Side-chain swaps in a minibinder against a Pseudomonas LacI family regulator

A tyrosine on one of the target's helices sat in the middle of this site, surrounded by mostly nonpolar binder side chains. The target was a LacI family transcriptional regulator from Pseudomonas, possibly just one domain of it, and the binder had 63 residues and two helices. All structures and outcomes here are predictions from modelled interfaces, with nothing measured.

Target sequence: MDSRPVVHLFSALAPSTKTLGPSAEAVRALAARGRGQRIARTTRQLLALGHRRIMLVSGPERDALLTNADLYGHCQVMLAEGLPLLPRLELEAAIEPVWPELATLLDEVAPTALLCSRDTLVAGLEAAVRRHAGLAGLVIVGPGSGAAGLVTSRH

Starting binder: MRLTRRQRRRQRLFRRLSRAFDRLLAAYERHARRPSRRSRRRYARANDRFNEAMDELIAFDRR

Predicted starting complex, target first:
Amino acid sequence: MDSRPVVHLFSALAPSTKTLGPSAEAVRALAARGRGQRIARTTRQLLALGHRRIMLVSGPERDALLTNADLYGHCQVMLAEGLPLLPRLELEAAIEPVWPELATLLDEVAPTALLCSRDTLVAGLEAAVRRHAGLAGLVIVGPGSGAAGLVTSRH
Amino acid sequence: MRLTRRQRRRQRLFRRLSRAFDRLLAAYERHARRPSRRSRRRYARANDRFNEAMDELIAFDRR
Repeated sequence: MDSRPVVHLFSALAPSTKTLGPSAEAVRALAARGRGQRIARTTRQLLALGHRRIMLVSGPERDALLTNADLYGHCQVMLAEGLPLLPRLELEAAIEPVWPELATLLDEVAPTALLCSRDTLVAGLEAAVRRHAGLAGLVIVGPGSGAAGLVTSRH
Repeated sequence: MRLTRRQRRRQRLFRRLSRAFDRLLAAYERHARRPSRRSRRRYARANDRFNEAMDELIAFDRR
């Protein structure tokens, strides 16, 4: 079985080719550092709740810098805790057309939590996972989730 | 505390990733400061190297 470090369920993300002004690009570099810190904090919250197998889910990002900052932030925490990195998942906005492939991936990787790069991905994933009893215990969170947002039904 | 052979290898892969991220940020800043075809290509290449390092570390963890 081939082990893939990243699973793309749509076209691969590429660095932006549009020219931005110098101040806009500088703001984006600062935003990238903040993105990584936020993902790292949420990763630590999941670990505190007992999760050890966390899959990072990237959403519709046009700028690879922000996606890479999230990956790096998550990786820093997992490495510090001596925990393995799982394959990352990149999704378009619509989940239903790719659900068969996604369900197979989730079964193979067996994460206990999905950490989404954007809160807008969470509702769609929750809806899709709720329809499949085998995945009912899967915790799905965004980067802005607090401890209260991570406490769901126990299993 | 002594690191195992596997732990040492993982640490080296992470240091490679960390350097690739620093280079990615630097390439992005240079391109943002002085946009050009050359700086865009350097940013794209730095992005590729970061993703290669990340994918390598993920693949290592799955073995």

That tyrosine, target Y72, touched binder F14, L17, S18, F21 and F50. Each mutant was compared with the baseline, meaning the best design so far.

The first swap was R10L, in helix 1. The arginine had rested on target L79 and hydrogen-bonded to the backbone of target L83. Predicted binding was far weaker, and no reliable pose emerged. Leucine's side chain cannot donate that bond, which may explain the loss.

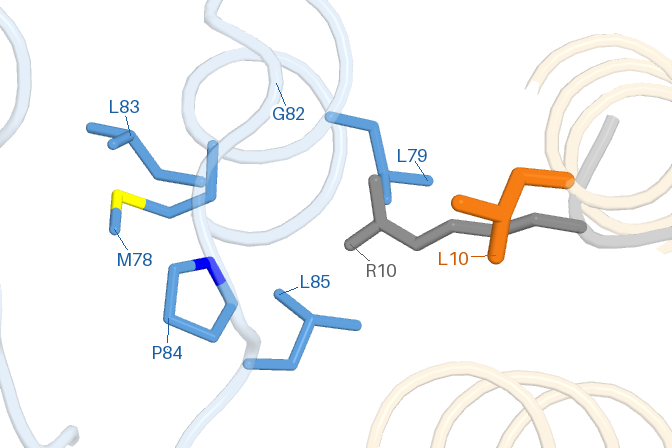
R10L near target L79 and L83, with the old side chain gray, the new one orange and target residues blue. Throughout, dashed lines are the polar contacts of just the one model drawn; the text counts only contacts that most of the models share.

F21I and A32L came together in helix 1, where F21 had contacted target A69 and Y72, and A32 target E25. The mutant ranked far worse and could not be placed confidently. Either losing the ring or adding bulk beside the glutamate could have been responsible.

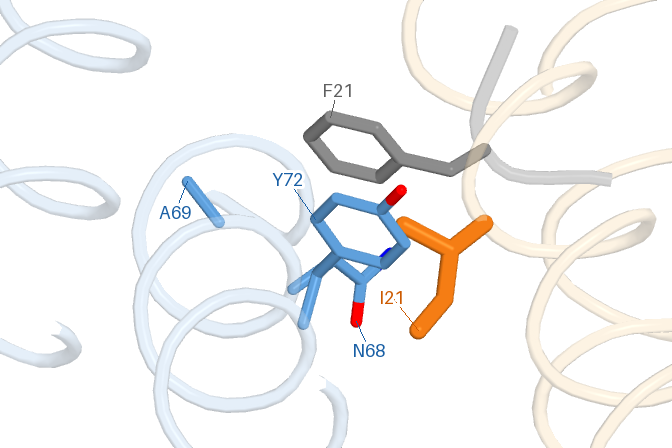
F21I beside target N68, A69 and Y72.

Next, L17V and L25A shortened two helix 1 leucines. L17 had leaned on target Y72 and C75, while L25 only grazed target R33 and L65. Predicted affinity was much lower, with an uncertain pose. Together the swaps probably removed too much nonpolar surface.

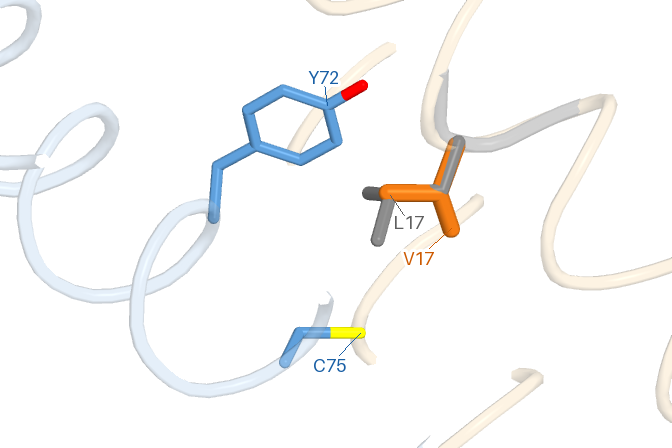
L17V beside target Y72 and C75.

In helix 2, Y43L replaced a tyrosine hydrogen-bonded to target D63. This was predicted to diminish binding sharply. The leucine made no lasting target contact, suggesting that the tyrosine's reach and hydroxyl mattered.

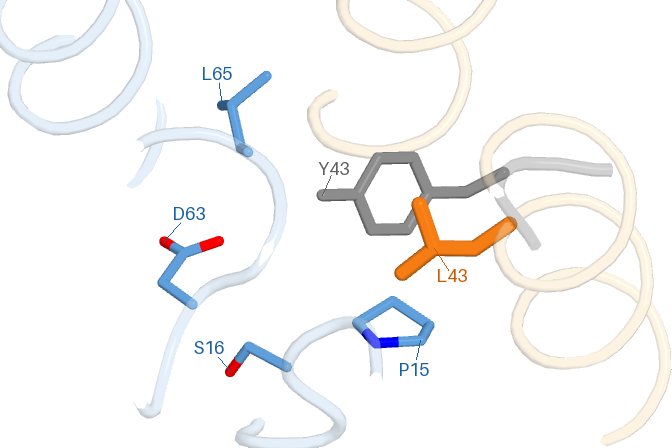
Y43L near target D63 and L65.

R10L returned with A44F, at a helix 2 position lacking steady target contact. Again the arginine's links to target L79 and L83 were involved. The pair ranked far worse, without a dependable pose. R10L alone had done likewise, so little could be learned about A44F.

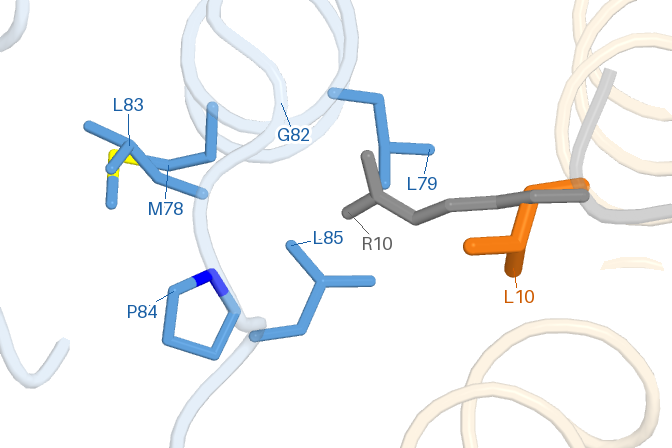
R10L near target L79, L83 and P84.

R40L changed a helix 2 arginine that had no consistent target partner. Predicted binding was weaker. The leucine reached target P15 and binder L25 settled against target L65, but binder Y28 lost target A29. The contacts did not clearly explain the decline.

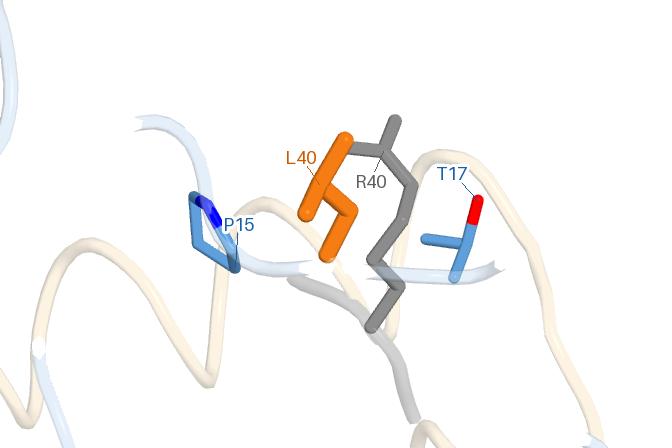
R40L near target P15 and T17.

Another mutant combined Y28L and R62S. Y28, in helix 1, had hydrogen-bonded to target E25 and touched target R28, A29 and L65, while R62, at the end of helix 2, lay against target P87. Predicted affinity was far lower, and the pose was unresolved. Lost polar bonding at 28 or lost reach at 62 may have contributed.

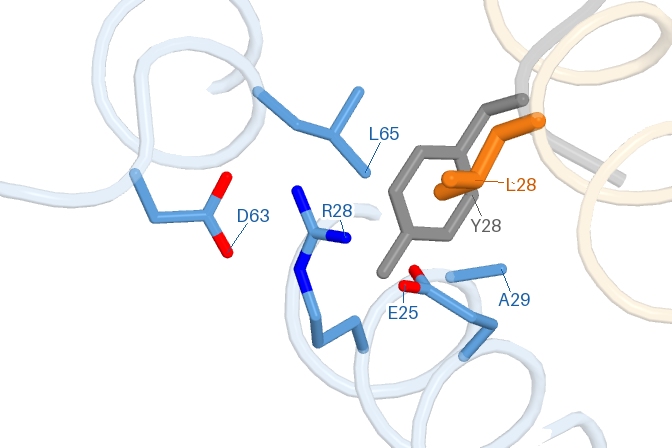
Y28L among target E25, R28, A29, D63 and L65.

R62K kept the positive charge of the arginine lying on target P87. It ranked worse. The lysine touched target S3 instead, so arginine's flat guanidinium group may have suited the proline better.

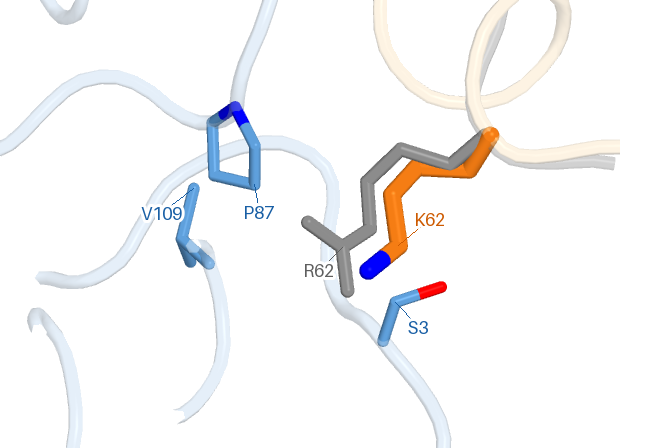
R62K near target S3 and P87.

L25F put a ring where the binder's leucine had brushed target R33 and L65. Predicted binding was much weaker, although the phenylalanine pressed against both and against target A29. Crowding was a possible cause, but the contacts alone did not show it.

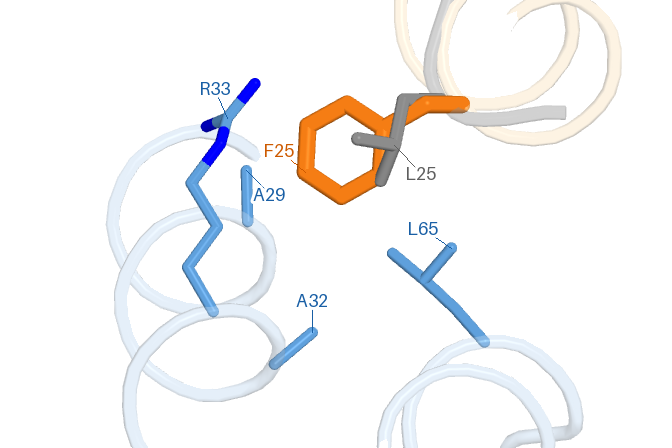
L25F among target A29, A32, R33 and L65.

N47S and D61S shortened two polar residues in helix 2. N47 had hydrogen-bonded to target N68, and D61 had touched target P84 while bonding to the backbone of target L85. The mutant ranked far worse, with no trustworthy pose. Serine may have been too short at one or both positions.

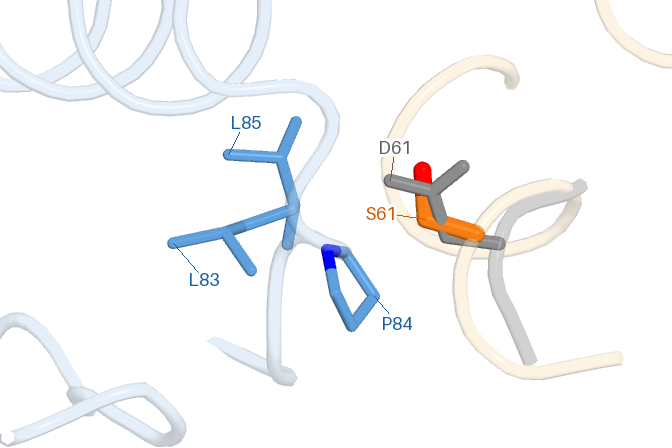
D61S near target L83, P84 and L85, with the variant laid onto the earlier design's pose.

F14Y was paired with L17V in helix 1. F14 had nestled among target Y72, C75, Q76 and L79, and L17 against Y72 and C75. Predicted affinity was lower. The tyrosine kept the same neighbours, but the valine lost C75, which binder M54 now touched. Valine's shorter reach was a plausible cause, though the added hydroxyl could not be excluded.

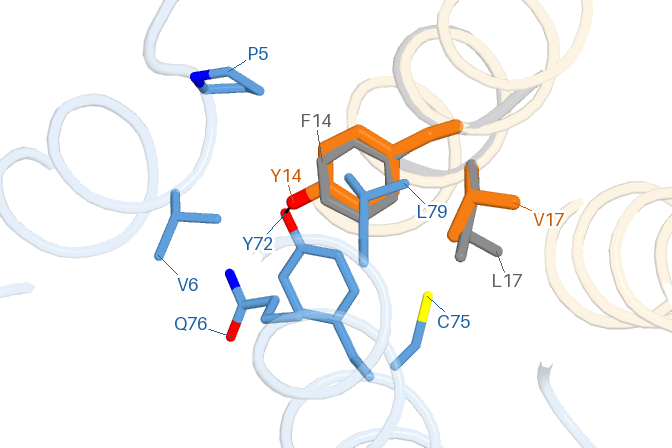
F14Y and L17V near target Y72, C75, Q76 and L79, with the old binder laid onto the new pose.

Y28K replaced the tyrosine that bonded to target E25 and contacted target R28, A29 and L65. The swap was predicted to boost binding, and this mutant became the baseline. The lysine formed salt bridges with target E25 and D63 and still touched R28 and L65, while binder L25 also packed against target L65. A flexible, positive side chain likely suited the space between the acids.

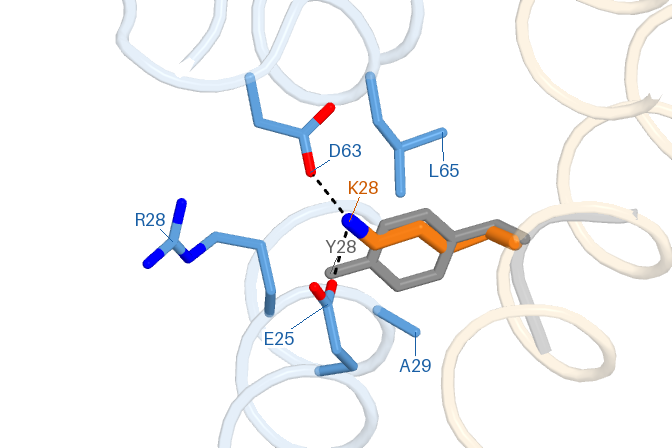
Y28K among target E25, R28, D63 and L65.

On that baseline came L25I and D55E. L25 had touched target L65, and D55, in helix 2, had rested on target P5 and formed a salt bridge with target R88. Predicted binding was far weaker. The isoleucine kept L65, but the glutamate had no stable partner. Binder N51 and I58 also lost target R88, and K28 stopped packing against target E25. The longer acid may have disrupted the arrangement around R88.

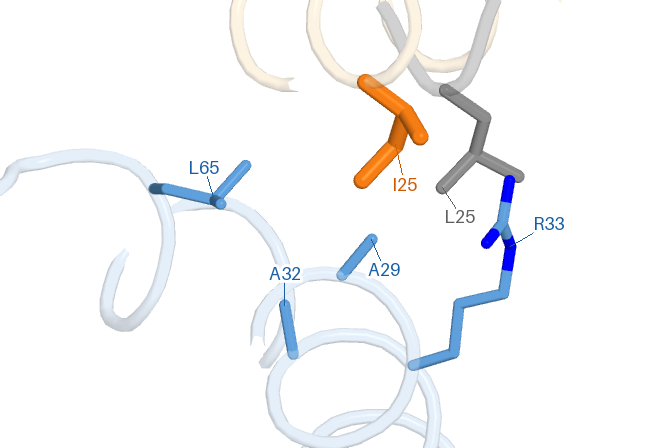
L25I near target A29, R33 and L65.

F14W and I58V altered both helices. F14 had sat among target Y72, C75, Q76 and L79, and I58 against target P5, L85 and R88. This mutant ranked far worse. It adopted a different pose, with the tryptophan on target L71, P87 and R88 and the valine on target S23, V27 and N68. A larger ring, a smaller aliphatic residue or both may have spoiled the original fit.

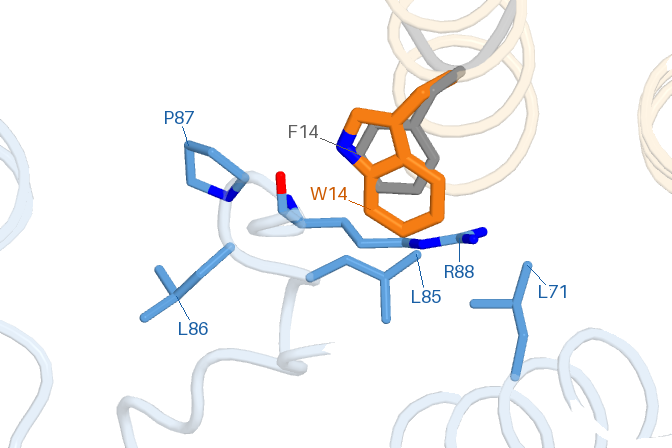
F14W near target L71, P87 and R88, with the old binder laid onto the new pose.

L25I was then combined with D61S, replacing the leucine on target L65 and the aspartate on target P84 and L85. Predicted affinity was much lower. The isoleucine moved to target R33, and the serine kept the L85 backbone bond but lost P84. Binder A32 gained target A26, while binder R10 lost its bond to L83, L17 lost C75 and K28 lost its packing on E25. Such scattered changes suggested that the whole binder had shifted a little.

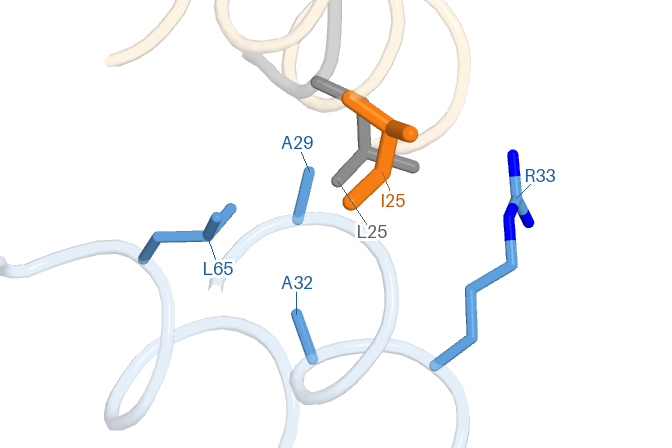
L25I beside target A29, A32, R33 and L65.

L25I was also tried with A32E, changing the leucine on target L65 and the alanine on target E25. Predicted binding was stronger, making this the new baseline. The isoleucine stayed on L65, and the glutamate lay against target R28, hydrogen-bonding to the backbone of target R28 and A29. Binder E29 gained a salt bridge with target R33 and binder R62 a bond to target S3, though binder N51 lost its bond to R88. The new polar contacts probably helped, but neither swap was tested alone.

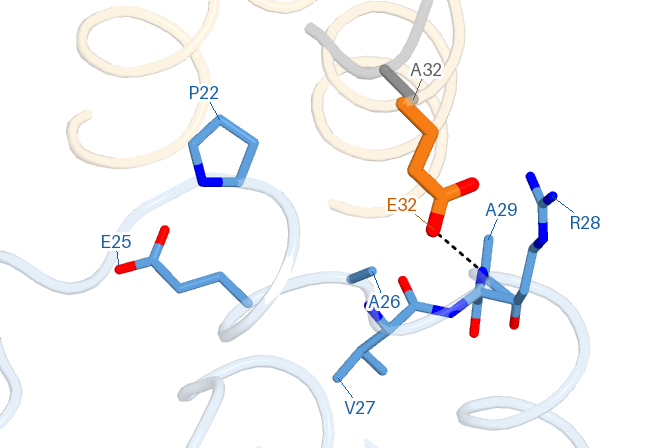
A32E near target E25, R28 and A29.

That design, carrying L25I, Y28K and A32E, was the best overall. It ranked far better than the start and had a confidently predicted interface. Its K28 kept the D63 salt bridge but now bonded to the backbone of target V27 rather than pairing with E25.

Final binder: MRLTRRQRRRQRLFRRLSRAFDRLIAAKERHERRPSRRSRRRYARANDRFNEAMDELIAFDRR

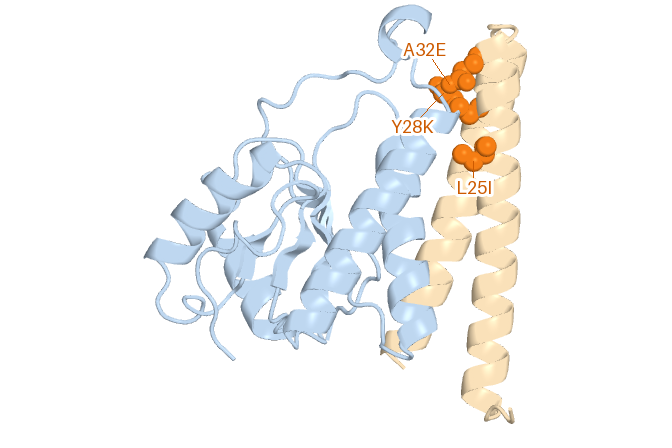
The final complex, with the target pale blue, the binder pale orange and side chains that differ from the start as orange spheres.

Overall, the predictions favored keeping binder F14, L17, F21 and F50 around target Y72, and I58 by target P5 and L85, although F50 was never varied and the others changed only in pairs. Single swaps supported arginine at binder 10 for the L83 backbone, tyrosine at 43 for D63, and arginine at 40 and 62. Paired swaps hinted at keeping N47, D55 and D61.

The predicted gains came late in helix 1, from lysine at binder 28 near target D63, and from glutamate at 32 near target R28 together with isoleucine at 25 on L65. The predictions argued against phenylalanine at 25, against trading polar contacts for leucine, and, less firmly, against shrinking the nonpolar side chains at the centre of the interface.